The target is the plasmid stabilization system protein from Flavobacterium.

Target sequence: MKNKKYVADTVKSDLREAAEWYNNAKKGLGLIFLRDINVNITYITENPLVYSIRYSNIRVAFSNKFPYGIHYEFILQENQVNIIAVYHTSRSPKL

Starting binder sequence: DYYYGYYGEEDYDLSNFKGDIKKLADILLEFNDLPDSLDGIKEYLISKGFSEEKAEKLISKRDKFKSSVNFEFYLAYKVYKSQQ

Backbone model:
Amino acid sequence: MKNKKYVADTVKSDLREAAEWYNNAKKGLGLIFLRDINVNITYITENPLVYSIRYSNIRVAFSNKFPYGIHYEFILQENQVNIIAVYHTSRSPKL
Amino acid sequence: DYYYGYYGEEDYDLSNFKGDIKKLADILLEFNDLPDSLDGIKEYLISKGFSEEKAEKLISKRDKFKSSVNFEFYLAYKVYKSQQ
């Protein structure tokens, strides 16, 4: 049985802006980033319980290729994954 | 080769894409709103101006892709090109 997914509008807007940012940094990198995002969203949708709860009822999946975490919740009674935020992590110690 | 470069589980060679990244990104992100079904994808393609025959031909290629993500990127590129 496949889970349903919902991606918040703010997440879509942030991802479009990040893809443009990456593509301006290096041509083609924006699409590589979007592919990595979509691969991780698909994995989360198929395996919503693999990542531990980090706060409230929110789980975080971290990318191995890009410095981000995908924040989501899984609503068991609806078989639904809600992608609520993409947190861009930085290597800066001031975080 | 078109089929080698764009439809496997390998990363696409995106150095050849010279179009509007924001427009392609918008199309890619629309796939997250679609039902998880070939019929839902077909209806989306028709809404973008593809004939039912062309939409059916495109979705019939699903089995040539190892992952749904790669298939969605293929379709998003076709939609992008159709709007140029």

Every structure and outcome described here is a computed prediction, and none comes from a measurement.

## Mutant 1

How does the starting binder respond to D36F, a swap in one of its loops?

Result: The calculation strongly disfavors it. Binder D36 forms a salt bridge with target K2, which an uncharged phenylalanine cannot make. That loss may contribute, but the mutant cannot be placed reliably on the target, so its contacts are unknown. The starting binder remains the parent sequence, meaning the best design so far.

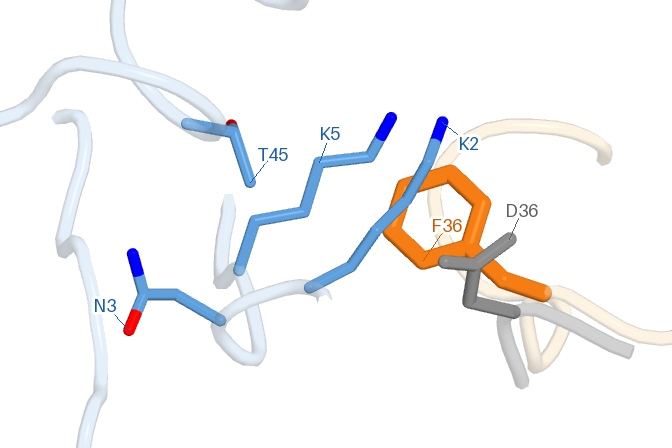
D36F is shown with target K2, N3, K5 and T45, with the old side chain in gray, the new one in orange and target residues in blue. Throughout, dashed lines are the polar contacts of just the one model drawn; the text follows the consensus of the predictions, so the two can differ.

## Mutant 2

What happens when D36F is paired with D26E in binder helix 2?

Result: The pair is strongly disfavored. F36 rests against target K2 without the salt bridge, and E26 only grazes target R16, with which D26 forms a charge pair. New contacts elsewhere, including a bridge from binder K22 to target E20, apparently do not compensate.

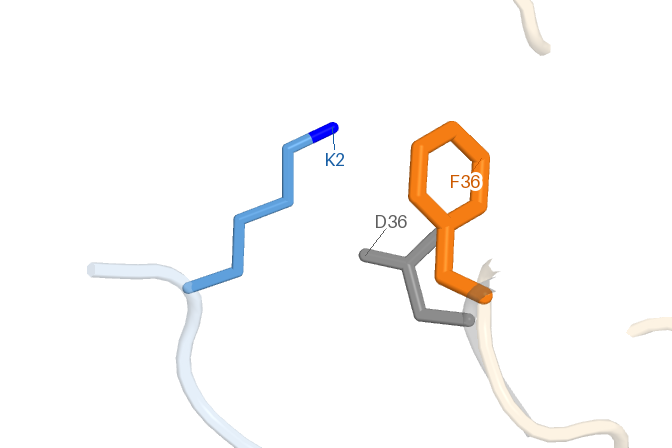
The D36F swap is shown beside target K2.

## Mutant 3

What is the effect of E10P, which puts a proline in a binder loop?

Result: The calculation is indifferent, and the parent sequence stays. Neither residue has a lasting contact with the target, which probably explains why a stiffer, uncharged residue matters so little.

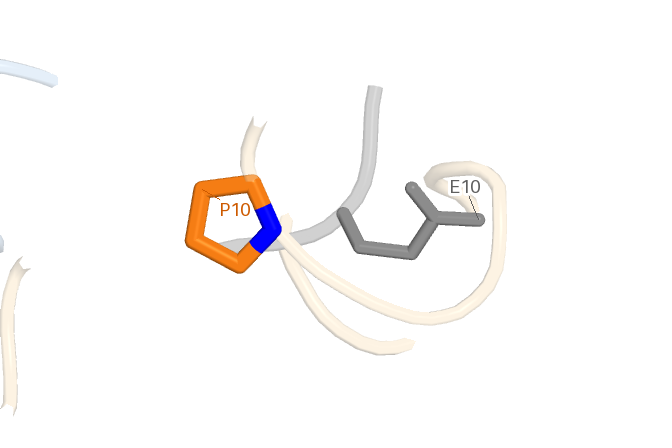
E10P is shown with the old binder laid onto the new pose and no target residue near enough to draw.

## Mutant 4

How do N32R in binder helix 2 and V69G in helix 5 fare together?

Result: They come out about level with the parent sequence and are not kept. N32 lies against target K5 and V7. R32 leaves V7, reaches target I41 and hydrogen-bonds to N38 and T42, but brings its positive charge close to K5. G69 trades valine's contacts with target N38 and V39 for a backbone hydrogen bond to N38, while binder N70 loses its bond to target R35. Gains and losses may cancel.

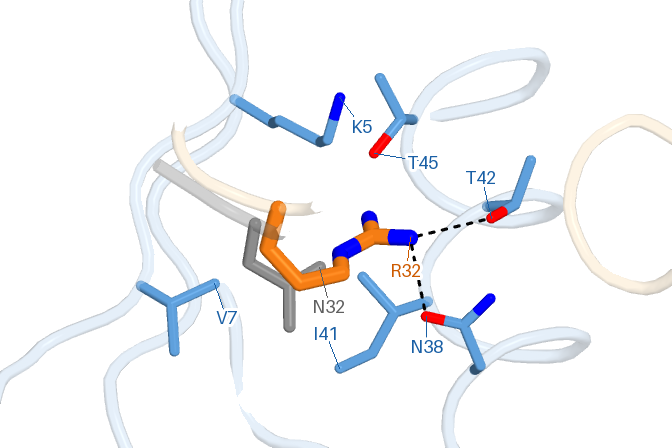
N32R is shown among target K5, V7, N38, I41, T42 and T45.

## Mutant 5

What does the loop swap E10S do to the binder?

Result: It makes no appreciable difference and is set aside. Like glutamate and proline, serine finds no steady partner on the target, suggesting that position 10 contributes little to the interface.

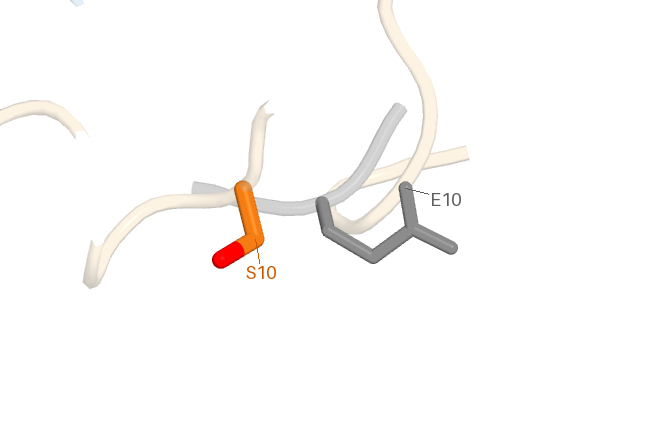
E10S is shown with the old binder overlaid on the new pose and no target residue within drawing range.

## Mutant 6

How does the calculation treat N32I in binder helix 2 combined with S68W in helix 5?

Result: It favors the pair, and both swaps enter the parent sequence. In place of asparagine's packing against target K5 and V7, I32 makes a backbone hydrogen bond to K5 and leans on target N38. W68, like serine, only brushes target T42. Elsewhere, binder K22 gains a salt bridge with target E20. The contacts change more at position 32, but neither swap is tested alone, so neither can take the credit.

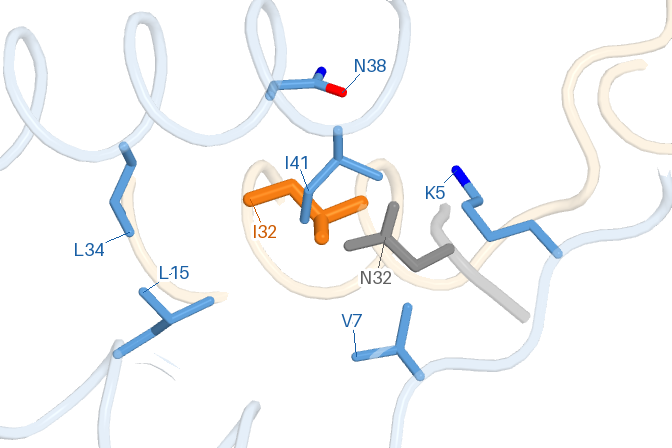
N32I is shown with target K5, V7, L15, L34, N38 and I41.

## Mutant 7

What follows from F17L in a binder loop together with K22R in helix 2?

Result: This mutant is disfavored. The F17 ring sits against target L31, whereas the smaller leucine only skims L31 and K27. R22 preserves the salt bridge with target E20. Poorer hydrophobic cover of L31 is a plausible cause, though the swaps are not separated.

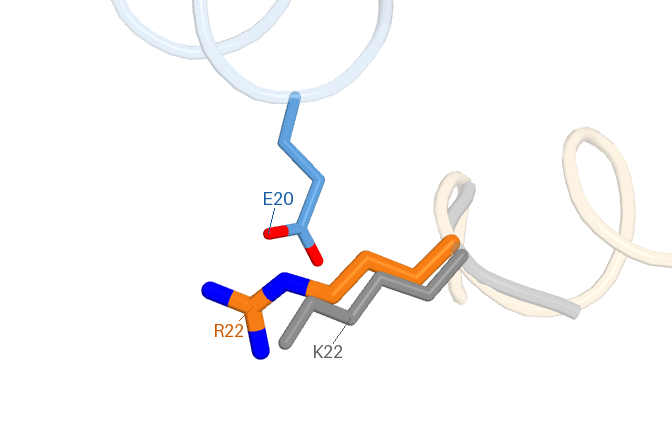
K22R is shown next to target E20.

## Mutant 8

What if binder helix 2 receives two alanines, L29A and F31A?

Result: The calculation disfavors this by a wide margin. L29 spans target L15, R16 and L34, while alanine reaches only R16. F31 has just a glancing contact with target K5 to lose, although the backbone hydrogen bond from binder L34 to K5 also disappears. Uncovering the target's leucines probably contributes to the drop.

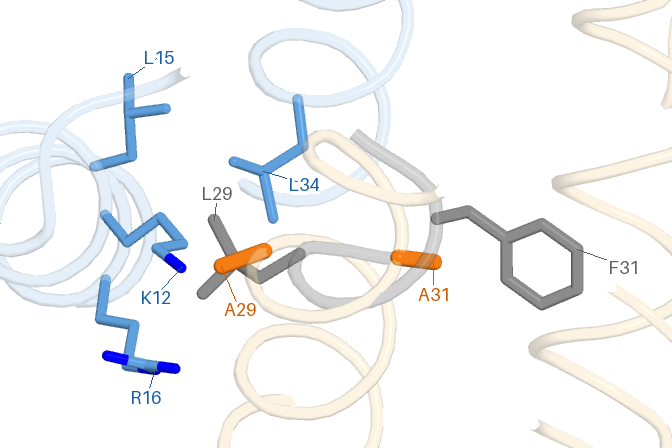
L29A and F31A are shown with target K12, L15, R16 and L34.

## Mutant 9

How does the binder fare with L29F in helix 2 and E72L in helix 5?

Result: The outcome is essentially unchanged, so the parent sequence stands. F29 lies against target K12 and L15, where leucine meets L15, R16 and L34. L72 cannot keep glutamate's hydrogen bond to target N38, and the binder shifts on the target. A gain at one position could be masking a loss at the other.

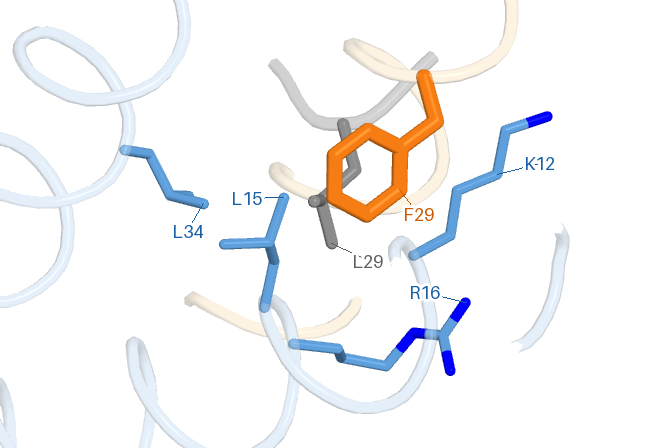
L29F is shown with target K12, L15, R16 and L34.

## Mutant 10

What happens when L29F comes with G40A in binder helix 3?

Result: This combination is favored and becomes the parent sequence. F29 keeps target L15 and L34 and exchanges R16 for K12, whose long carbon chain can lie against an aromatic ring. Binder I21 also settles against target A19 and E20. Position 40 has no steady target contact before or after, so any effect of alanine is presumably indirect. This mutant alone cannot divide the credit.

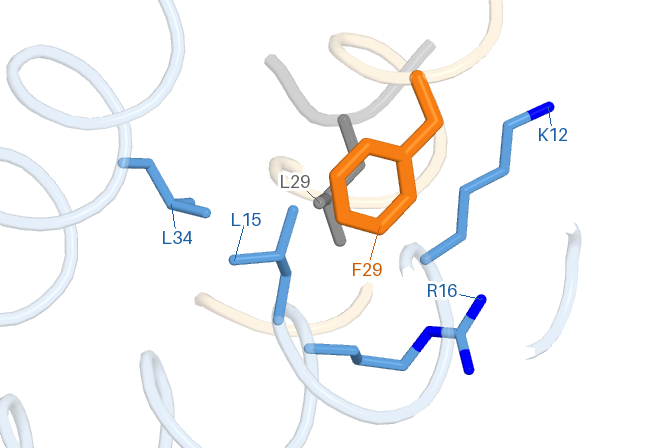
The L29F swap is drawn amid target K12, L15, R16 and L34.

## Mutant 11

What is the effect of F17Y in a binder loop plus I32V in helix 2?

Result: The calculation disfavors them. Y17 still covers target L31. V32 retains the backbone bond and packing with target K5 but, being a carbon shorter, no longer reaches target V7 and I41 as isoleucine does in this parent sequence. Binder F29 also loses target L34. Looser hydrophobic packing is a likely reason, though a cost from tyrosine cannot be excluded.

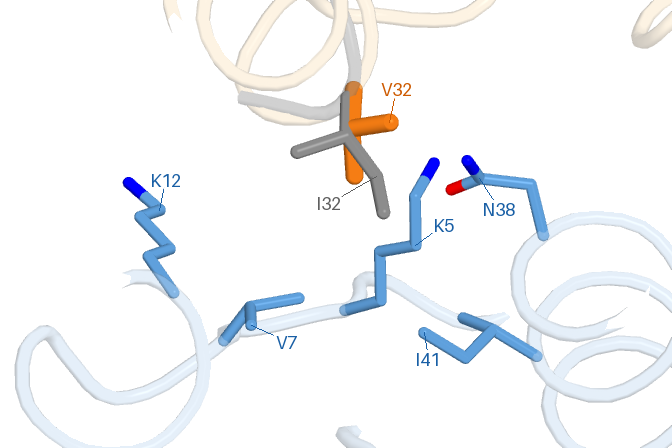
I32V is shown with target K5, V7, K12, N38 and I41.

## Mutant 12

How does a larger ring in binder helix 2, F29W, compare?

Result: Tryptophan is disfavored. It keeps target K12 and L15 and adds V7 and N38, but gives up L34. Nearby, binder L28 loses target L34 and binder I32 loses target I41. The bulkier ring seems to gain its reach at the expense of its neighbors' fit.

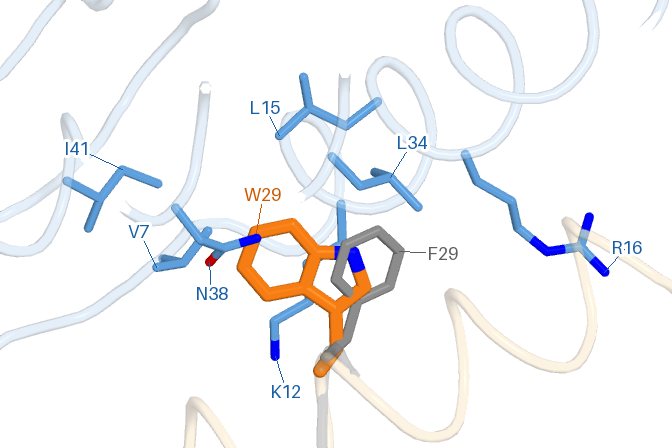
F29W is shown among target V7, K12, L15, R16, L34, N38 and I41.

## Mutant 13

What does V69G in binder helix 5 do on its own?

Result: It is favored by the calculation and joins the parent sequence. Valine's side chain touches target N38 and V39, whereas glycine hydrogen-bonds through its backbone to N38 and T42. Removing the side chain probably lets the helix approach these polar groups. Binder L28 and I32 also gain contact with N38, though some packing elsewhere is lost. The neutral outcome of mutant 4 may reflect the accompanying N32R or the different parent sequence.

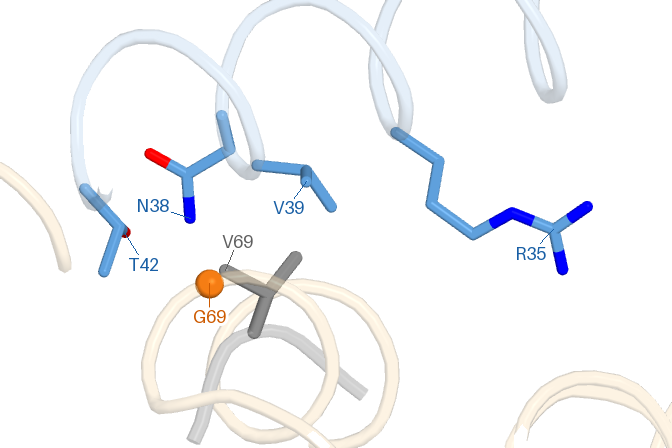
V69G is shown with target R35, N38, V39 and T42.

## Mutant 14

How do E9F in a binder loop and F29I in helix 2 turn out?

Result: They are disfavored. Unlike glutamate, F9 engages the target, through a backbone hydrogen bond to R35. I29 keeps target K12, L15 and R16 and adds L34. These local contacts do not explain the decline. A possible cause lies further along helix 2, where binder I21 loses target A19, E20 and G30.

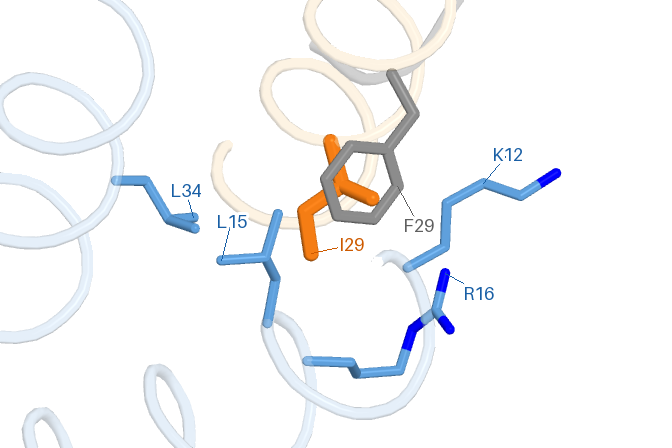
F29I is shown with target K12, L15, R16 and L34.

## Mutant 15

What comes of the binder loop swaps D36E and S67D?

Result: The calculation shows no real preference, and neither is kept. In this parent sequence D36 forms a salt bridge with target K5. E36 instead lies against target K2 and makes a backbone hydrogen bond to it, while approaching the like charge of target E46, perhaps an even trade. Position 67 only grazes target V39 either way.

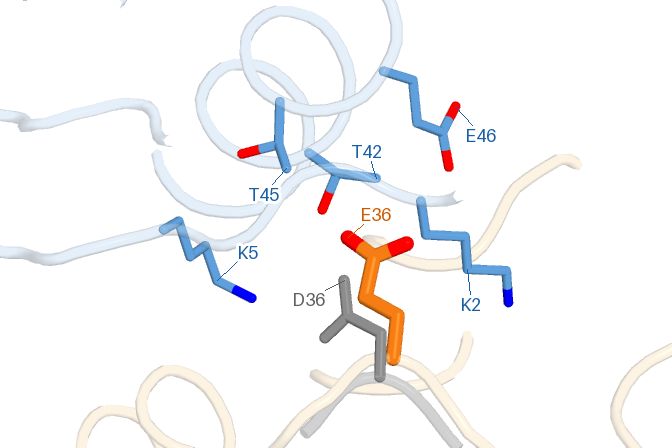
D36E is shown with target K2, K5, T42, T45 and E46.

## Mutant 16

What if two binder rings become polar side chains, through F17D in a loop and F29Q in helix 2?

Result: The mutant is heavily disfavored. D17 makes only faint contact with target L31, which phenylalanine covers. Q29 touches target K12 and hydrogen-bonds to its backbone, but abandons L15 and R16. Polar groups appear to be poor substitutes for rings against these leucines, although each swap's share is unknown.

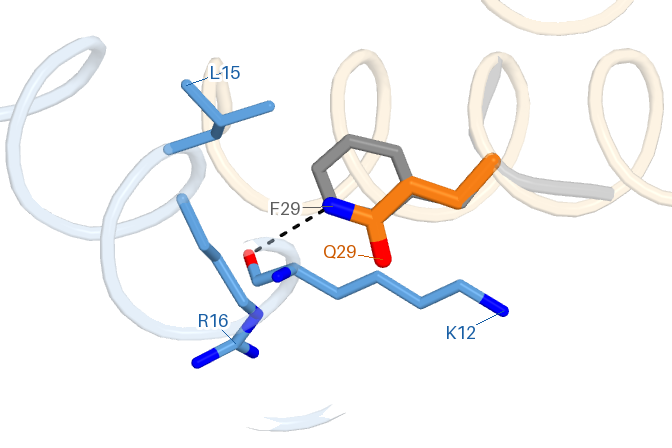
F29Q is shown with target K12, L15 and R16.

## Mutant 17

How does a charge reversal in binder helix 2, K22D, fare?

Result: It roughly ties with the parent sequence, which keeps lysine. Aspartate still lies against target R16 and E20, but the salt bridge to E20 becomes a meeting of like charges. That bridge may be worth little, or the nearby positive R16 may soften the repulsion.

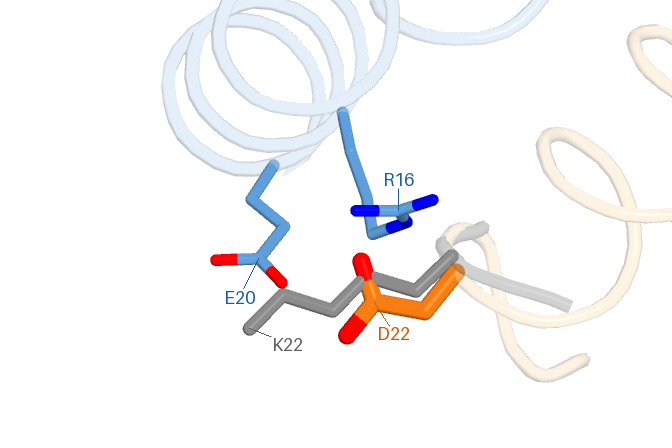
K22D is shown with target R16 and E20.

## Mutant 18

What is the effect of N70S and Y77H, both in binder helix 5?

Result: The pair is neither favored nor disfavored and is not carried forward. Before and after, position 70 only skims target R35 and V39, and position 77 only skims target L31. Such marginal contacts probably leave little to gain or lose.

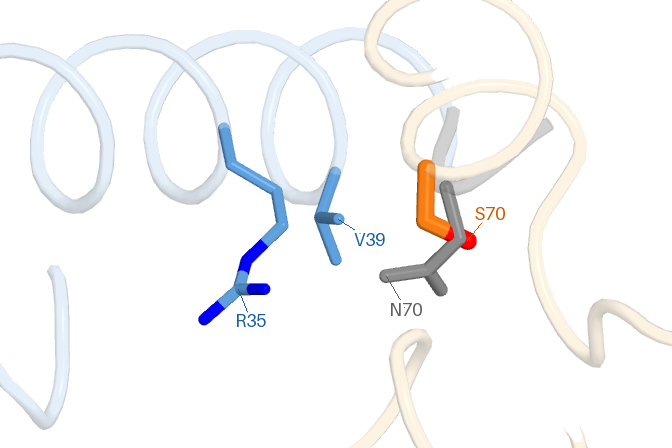
N70S is shown with target R35 and V39.

## Mutant 19

What happens when F29L returns the original leucine to binder helix 2?

Result: The calculation disfavors the reversal, so F29 stays. Leucine keeps target L15 and R16 and picks up L34 but loses K12, while binder K22 loses target R16. Because A40 remains in place, this swap shows that phenylalanine itself is preferred here, possibly because its ring spans K12 and L15.

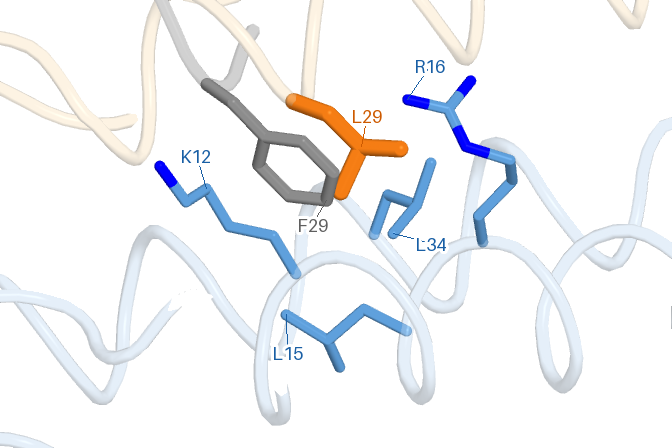
F29L is shown with target K12, L15, R16 and L34.

## The final design

The best design overall is mutant 13, which carries L29F, N32I, G40A, S68W and V69G. The calculation strongly favors it over the starting binder, and its interface is predicted with confidence.

Final binder sequence: DYYYGYYGEEDYDLSNFKGDIKKLADILFEFIDLPDSLDAIKEYLISKGFSEEKAEKLISKRDKFKSWGNFEFYLAYKVYKSQQ

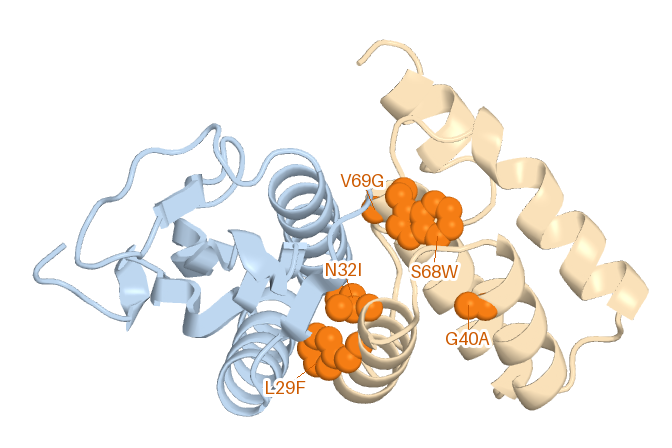
The whole final complex is shown with the target in pale blue, the binder in pale orange and the side chains that differ from the start as orange spheres.

## What this target wants from a binder

The predictions favor hydrophobic cover for target L15, L31 and L34. Binder helix 2 supplies much of it through I21, L24, A25, L28 and F29, helped by L14 and F17 in the loop and F73 in helix 5. Position 29 does best with phenylalanine, which is preferred to both leucine and tryptophan in single swaps. Isoleucine at 32 and phenylalanine at 17 are also favored, though that evidence comes from paired swaps.

Around this core, the predictions favor glycine at binder position 69, whose backbone bonds to target N38 and T42. The best design also keeps a hydrogen bond from binder E72 to target N38, and sets acidic binder residues D26, D33 and D36 against target R16, K12 and K5, respectively.

The changes to avoid are those found in the most disfavored mutants: phenylalanine in place of the acid at binder position 36, and pairs that put alanine or glutamine at 29 or aspartate at 17. The swaps tried at binder positions 10, 67, 70 and 77, and the charge reversal at 22, make little predicted difference. Added contacts alone are no guarantee of improvement, especially when neighboring residues lose their own packing.